The target was an Apple domain-containing protein from the stony corals (Scleractinia), and the sequence used may be a single domain of it. The site comprised one face of a helix and the loops beside it.

Target sequence: MSYFQNILFIADNCRILQFLDAKDGSALEKHVIRTIALNSEHSCRVQCYLENACVSYNFGKRVAGDEVCELNNSTDIQHPDDLKPRVNFIYRGAEKKDLIGEKV

The starting design, a minibinder of 75 residues: NNFFSSLSEHDKEQIYDLKQDLKIVRKLLKESRKKLRYLIKKNASKKKINKVRKLIALLQKIRRALIIKIHELQQ

In silico complex, binder last:
Amino acid sequence: MSYFQNILFIADNCRILQFLDAKDGSALEKHVIRTIALNSEHSCRVQCYLENACVSYNFGKRVAGDEVCELNNSTDIQHPDDLKPRVNFIYRGAEKKDLIGEKV
Amino acid sequence: NNFFSSLSEHDKEQIYDLKQDLKIVRKLLKESRKKLRYLIKKNASKKKINKVRKLIALLQKIRRALIIKIHELQQ
């Protein structure tokens, strides 16, 4: 009766997002849940790990000089028409995976 | 080390990125532990203290995940 519960025990593993290649000069619009002044893409990605709803991010330097991290709750796969050109930004979408790389 | 000679350029770049992420997570842990000690010393509310404890636990989980993923890619 409870034989299958041991198989599900691995689900307590820490899960991180598996980010895909950057799309230069792009940003996903209309899905931003948080905007943070950060000075590196790596810091932006760590904030996405920390934000439960985050599945993609836009990172770049606005024309007026600030670097900004925008965390999104959707991806260009779900909303391809919302991925727009944006100078000085990069976009990365992700897949949710567990610690051992298996798809969730 | 034959393992390193078999790594693709893409895999090396991914390992580098994850190592930079890990460096940032370690820095955030250090800062959060300092904040926790400060809040305890000042007798801050349980709500403020527990918020920082939950952040530390989440950062530790992310740190472990990054270490495991880096190790997996290096094999």

Every structure and binding effect described here was computed, and none was measured. The binder met the target with two helices. Its first helix lay against the target's H42, R45, V46 and Y49, while its second covered the target's Y49 and L50 and reached loop residues N13, C14 and L99. Each round made replacements in the running best, initially the starting design, and was compared with it.

The first round made I24F+L59Q. The binder's I24 had rested on target V46, and its L59 on target L50. The variant came out behind in the prediction and was set aside. F24 reached target S43 as well as V46, but Q59 only grazed L50. A polar amide is a poor partner for leucine, though the bulky ring could also have been responsible.

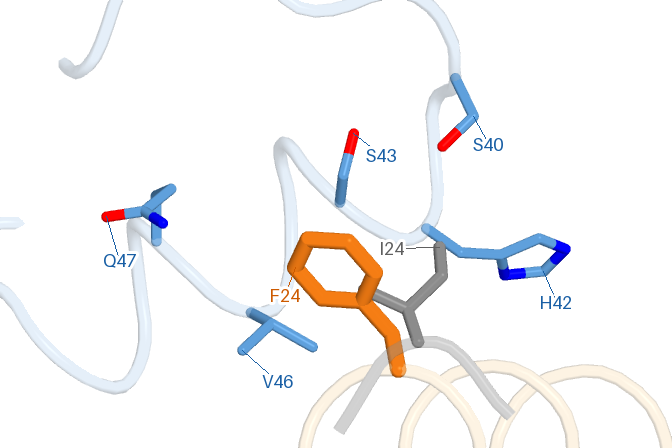
I24F near target H42, S43 and V46, with the old side chain in gray, the new one in orange and target residues in blue. Each close-up shows one of several predicted models, with close polar atoms joined by dashes; the description keeps to bonds found in a majority of the models.

Next came D21N+K61R. The binder's D21 had formed a salt bridge with target R45 and hydrogen bonds with H42 and Y49, while K61 lay against target N13 and C14. Predicted binding was far worse, and the model could not place the binder reliably. Asparagine resembles aspartate in shape but lacks its charge, so loss of the salt bridge was a plausible cause, although K61R was not tested separately.

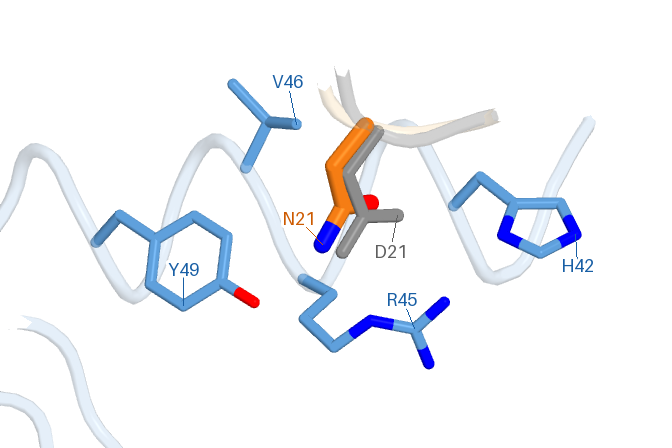
D21N laid onto the earlier design's pose, with target H42, R45, V46 and Y49.

Round 3, D21Y+L66T, changed the same aspartate along with a leucine that touched target Y49. This variant fell far behind in the prediction, again with no trustworthy placement. Tyrosine put a large neutral ring where a small acid had been, and threonine offered less nonpolar surface than leucine. Both rounds were consistent with a need for negative charge beside target R45.

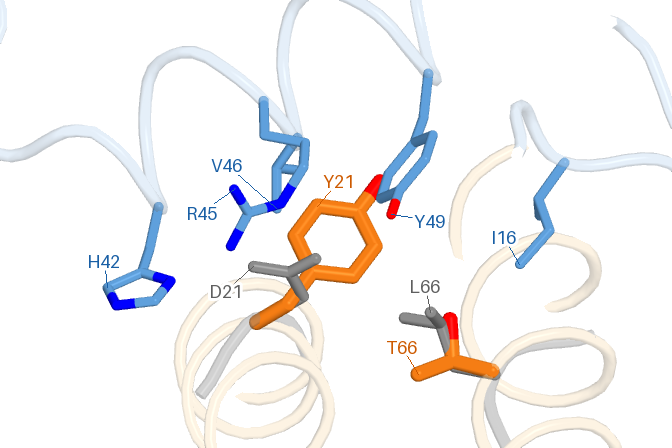
D21Y+L66T laid onto the earlier design's pose, with target I16, H42, R45, V46 and Y49.

In Q20E+K69R, the binder's Q20 had leaned on target H42, and K69 had only brushed target Q18 and G101. The pair was predicted to bind better and became the running best. E20 stayed against H42, R69 lightly touched target I16 and Q18, and the binder's A65 moved its contact from target L99 to I16. An acid may suit the neighborhood of H42 and R45, but these modest changes did not clearly explain the gain.

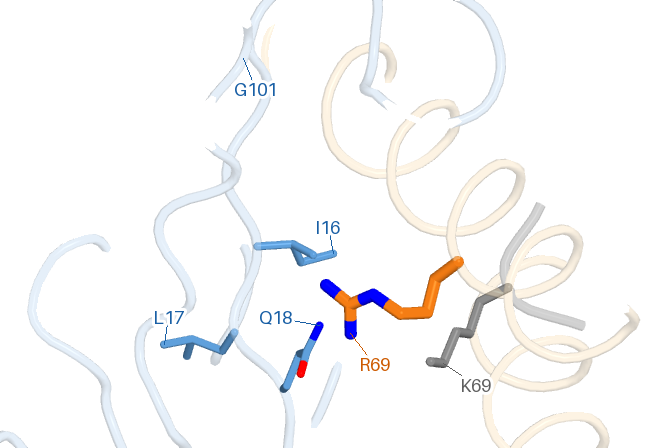
K69R with target I16, L17, Q18 and G101.

Round 5 tried D17K+L55I. The binder's D17 had sat against target H42, and L55 at the very edge of target L50. The modelled interface deteriorated sharply. K17 still touched H42 but brought a positive charge close to target R92, and I55 had no lasting contact. Repulsion was the likelier explanation, though the two effects could not be separated.

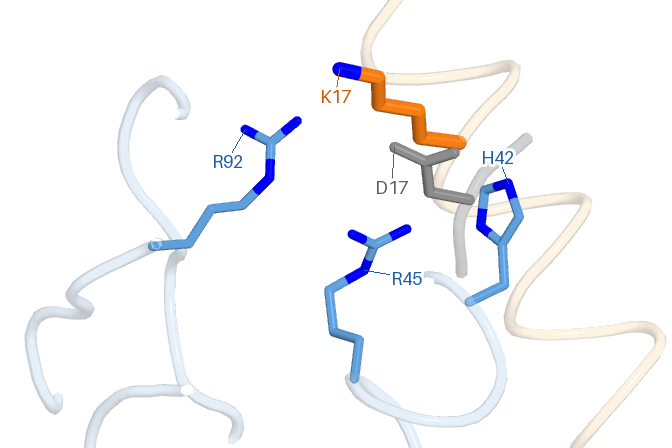
D17K with target H42, R45 and R92.

The single replacement L18Y altered a first-helix residue that had scarcely reached target Y49. It was predicted to bind more tightly and was carried forward. Y18 formed a hydrogen bond to the backbone of target L17, something a leucine side chain cannot do, and this probably anchored the helix to the loop. Elsewhere, the binder's D17 took over from D21 in hydrogen bonding to target H42, while L55 settled against target L50 and R69 against target I16.

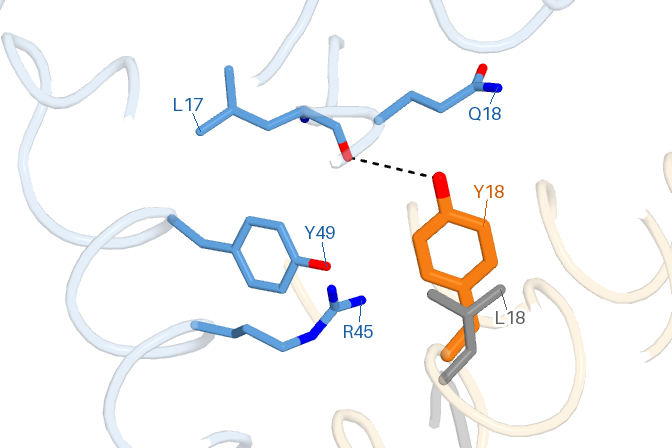
L18Y with target L17, Q18, R45 and Y49.

L55A+L59A then shortened two second-helix leucines, both now in contact with target L50. Binding was predicted to be much weaker. A55 lost touch with the target, and A59 hardly reached L50. Methyl groups were presumably too small to shield that hydrophobic side chain from water.

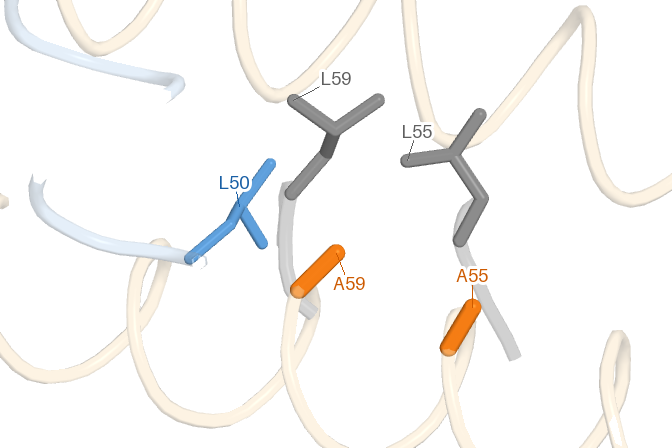
L55A+L59A with target L50.

Round 8 made I62V alone, at a position that had spanned target Y49 and L50. The variant was predicted to bind worse. V62 kept Y49 but lost L50, and the binder shifted on the target. Valine is only one carbon smaller than isoleucine, so the result suggested a close fit at this position.

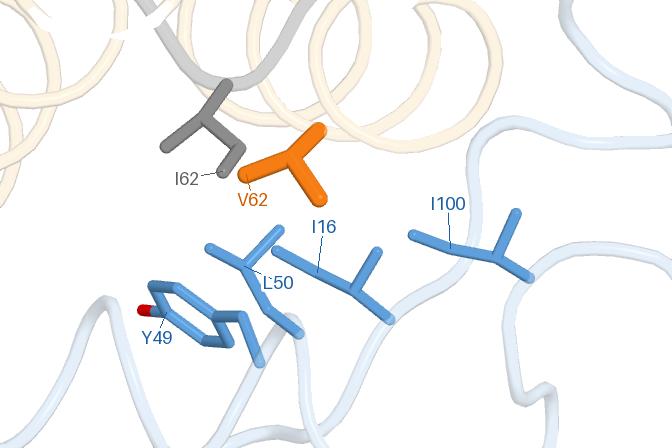
I62V with target I16, Y49, L50 and I100.

Near the end of the second helix, E72Q replaced a glutamate that had just skimmed target I100. The prediction was essentially unchanged, and the running best kept E72. Q72 lay against I100 and made a hydrogen bond to the backbone of target L99. At the exposed rim, such a bond may be worth little more than the bonds to water it replaces.

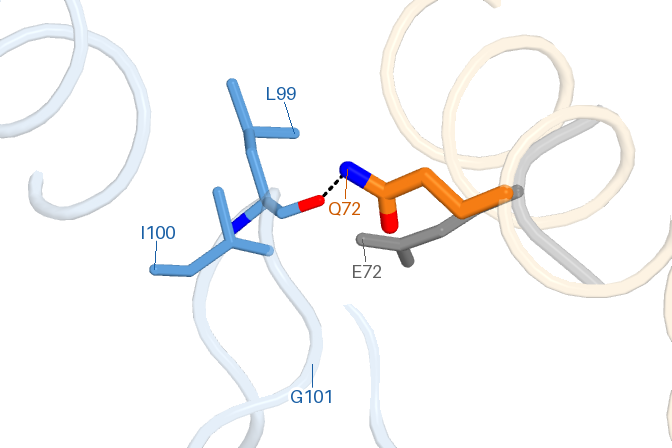
E72Q with target L99, I100 and G101.

D21E+E72L changed that rim residue again, together with the aspartate bonded to target R45 and Y49. It came out about level in the prediction and was not adopted. E21 preserved both the salt bridge and the hydrogen bond and also touched target H42 and V46, while L72 met target L99. Set beside rounds 2 and 3, this suggested that charge mattered more than exact length at binder position 21.

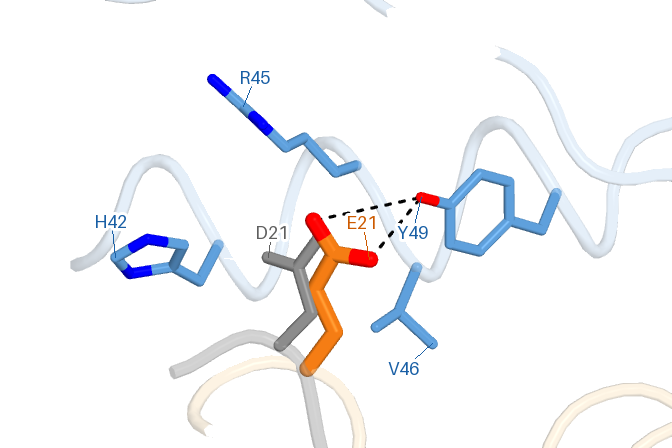
D21E with target H42, R45, V46 and Y49.

Round 11 combined Q14N+Y18M. The binder's Q14 had made only glancing contact with target Q18, whereas Y18 held the backbone of target L17. The variant was predicted to bind much worse. Neither new residue kept a steady hold on the target, and the binder moved. Methionine has no hydroxyl, so the missing backbone bond was a likely cause.

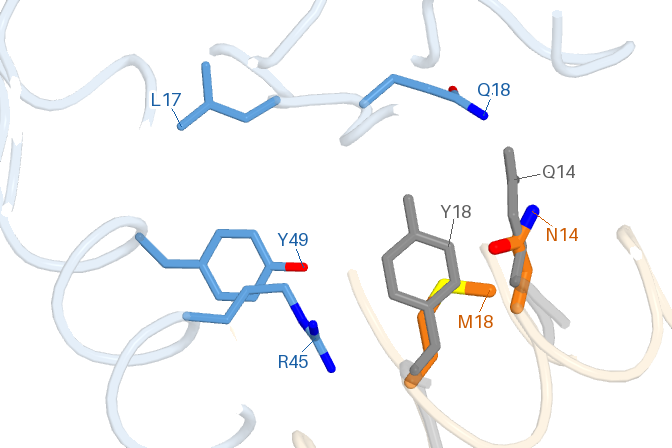
Q14N+Y18M with target L17, Q18, R45 and Y49.

Y18M+A65N paired the same tyrosine replacement with a change to the alanine resting on target I16. Here the modelled interface deteriorated greatly. M18 again found no stable partner, although N65 touched target N13, C14 and I16 and hydrogen bonded to the C14 backbone. Two large losses sharing Y18M pointed to the tyrosine and left the effect of N65 uncertain.

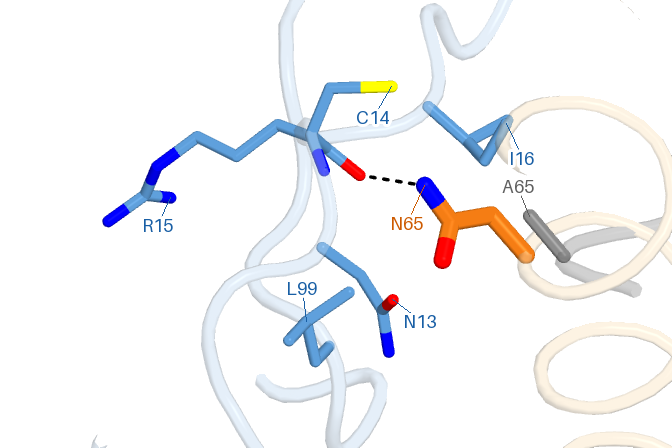
A65N with target N13, C14, R15, I16 and L99.

Round 13 tested I24R, replacing an isoleucine that lay against target H42 and V46. It came out far behind in the prediction. R24 formed a hydrogen bond with target S43 but gave up both earlier contacts. That bond apparently could not pay for uncovering V46 and adding positive charge near a basic patch.

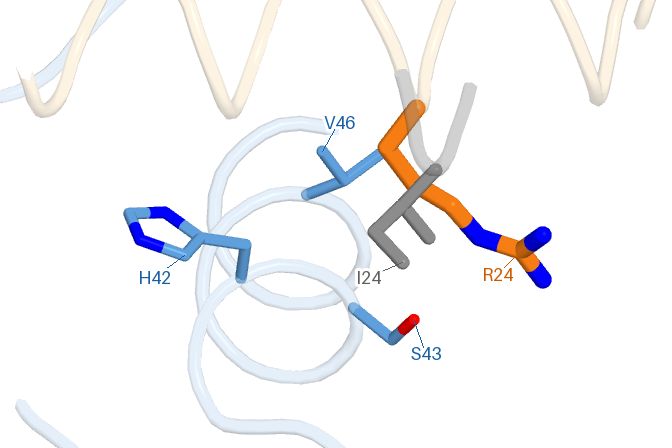
I24R with target H42, S43 and V46.

In L59F+E72I, the binder's L59 had covered target L50 and E72 had been in faint contact with target I100. Predicted binding weakened greatly. F59 still touched L50, but the binder's L55 no longer did, and I72 had no consistent contact. Since position 72 had tolerated other changes, the more likely cause was a rigid ring disturbing the leucines around L50.

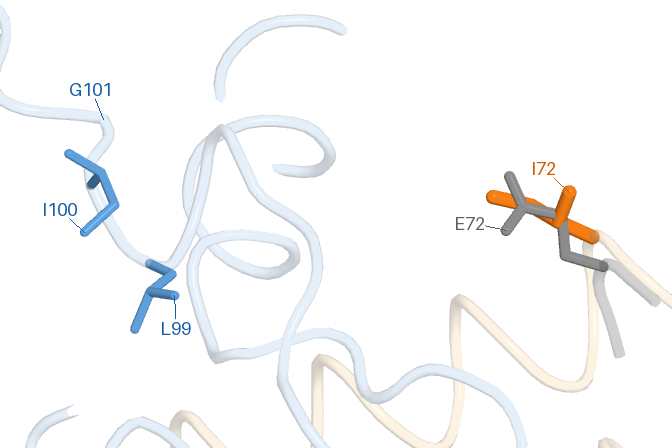
E72I with target L99, I100 and G101.

Round 15 made I24V+A65L, shrinking the residue on target H42 and V46 and enlarging the one on target I16. The modelled interface improved, and this became the running best. The binder adopted a shifted position, with V24 touching target H42, S43 and V46, and L65 reaching target R15, I16, I100 and G101. The binder's D17 gained a salt bridge with target R92, and K61 a hydrogen bond to the backbone of target C14. Leucine probably filled space between the loops, but neither replacement was tested alone.

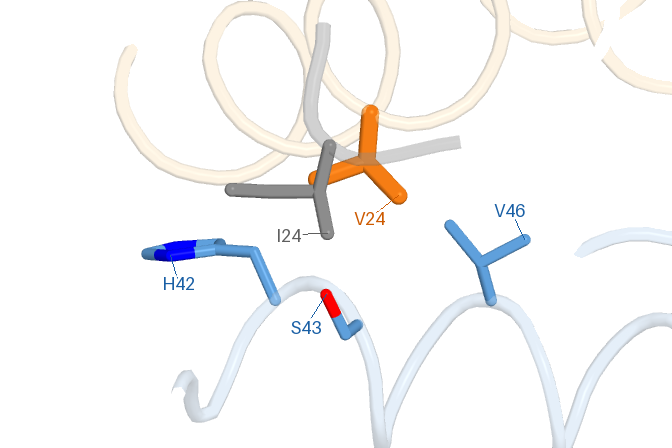
I24V with target H42, S43 and V46.

L66M followed, at a leucine that now rested on target I16 instead of Y49. The variant was predicted to bind much more weakly. M66 touched both target residues, yet the binder lost hydrogen bonds from Q14 to the target's F19 backbone, from D17 to target H42, and from K61 to the target's C14 backbone. The longer, more flexible side chain may have disturbed the seating of both helices.

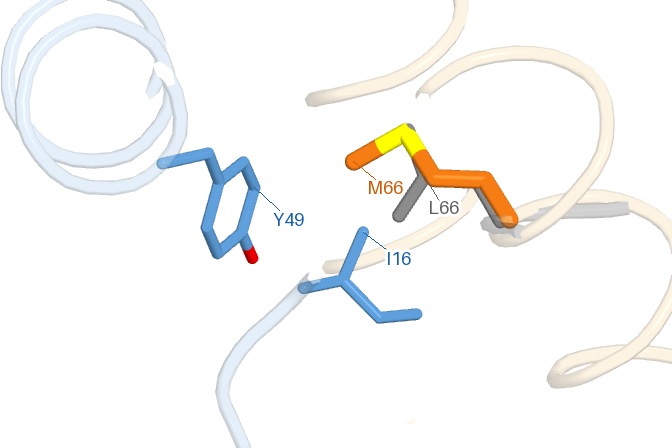
L66M with target I16 and Y49, the old binder laid onto the new pose.

Round 17 tried K47H+I62L. The binder's K47 had no regular contact with the target, while I62 touched target C14, Y49 and L50. The pair came out behind in the prediction. H47 also stayed clear of the target, and L62 kept Y49 and L50 but lost C14. Leucine has the size of isoleucine with different branching, so together with I62V this implied that shape mattered here.

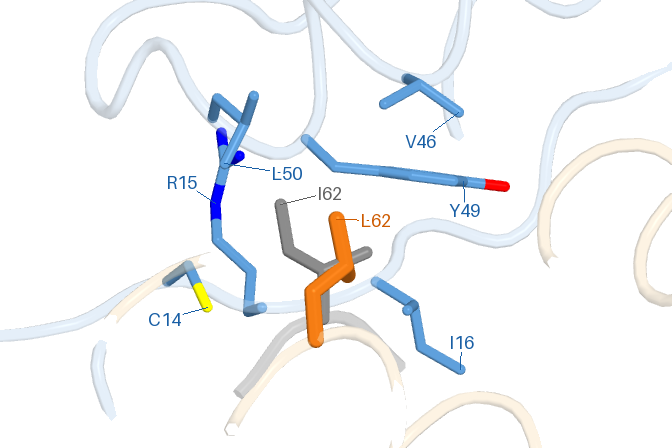
I62L with target C14, R15, I16, V46, Y49 and L50.

V52T+K54H changed a binder valine with no steady target contact and a lysine that only brushed target I10 and D12. Predicted binding stayed about the same, and the running best was retained. Neither new residue engaged the target, as might be expected of positions outside the main interface.

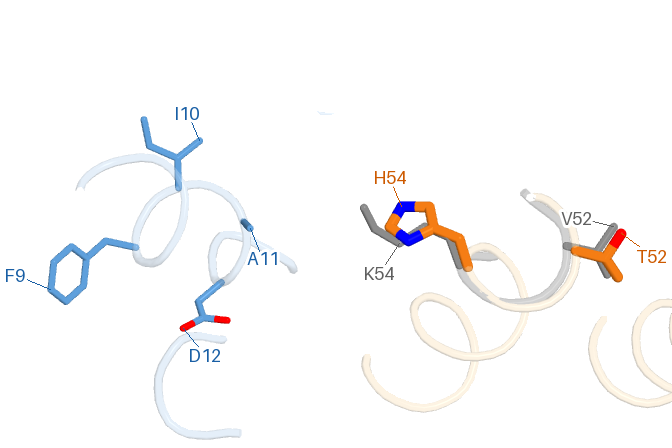
V52T+K54H with target F9, I10, A11 and D12.

Round 19 made L58D+L66Y. The binder's L58 had lain against target N13, C14 and L50, and L66 against target I16. The variant was predicted to bind far worse. The binder shifted, D58 kept only a slight touch on L50, and Y66 met target Y49 in place of I16. A carboxylate is costly to place against a hydrophobic surface, and the ring may have added crowding.

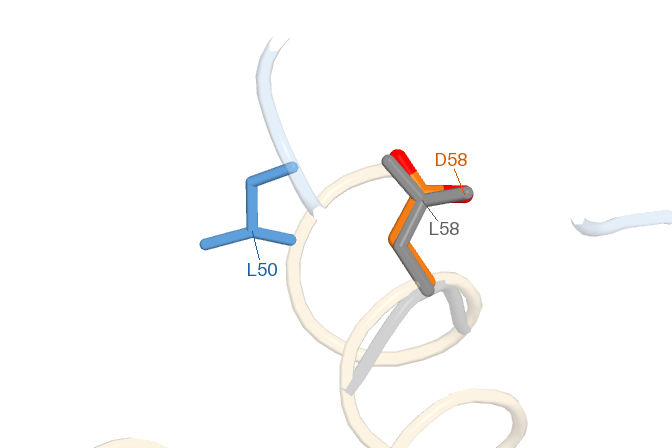
L58D with target L50, the old binder laid onto the new pose.

The best design overall was that of round 15, carrying L18Y+Q20E+I24V+A65L+K69R. It was predicted to bind far better than the starting design, and its interface was modelled with confidence.

Final sequence: NNFFSSLSEHDKEQIYDYKEDLKVVRKLLKESRKKLRYLIKKNASKKKINKVRKLIALLQKIRRLLIIRIHELQQ

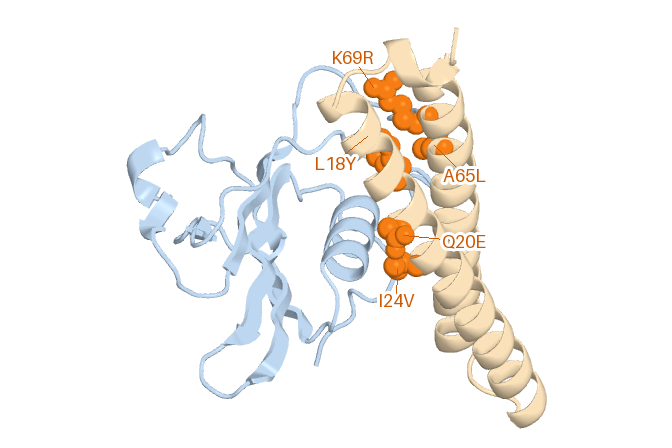
The final complex, with the target in pale blue, the binder in pale orange and the side chains that differ from the start as orange spheres.

Against this target, the predictions favor a first helix that presents acids to H42, R45 and R92: aspartate at binder position 17, and aspartate or glutamate at 21, which also bonds to target Y49. They favor tyrosine at 18 to reach the backbone of target L17, and a compact aliphatic residue at 24 over target V46. On the second helix they favor leucines at 55, 58 and 59 around target L50, isoleucine at 62, and leucines at 65 and 66 against target I16. E20 and R69 belong to the favored design, although their separate contributions, like those of V24 and L65, are unknown.

The predictions argue against positive charge at binder positions 17 and 24, a neutral residue at 21, and small, polar or aromatic replacements for the leucines around target L50. Even conservative changes at 62 and 66 lowered predicted binding, whereas 52, 54 and 72 appeared more tolerant. A new contact was favored only in designs that also kept the salt bridge to target R45 and the close hydrophobic fit over V46 and L50.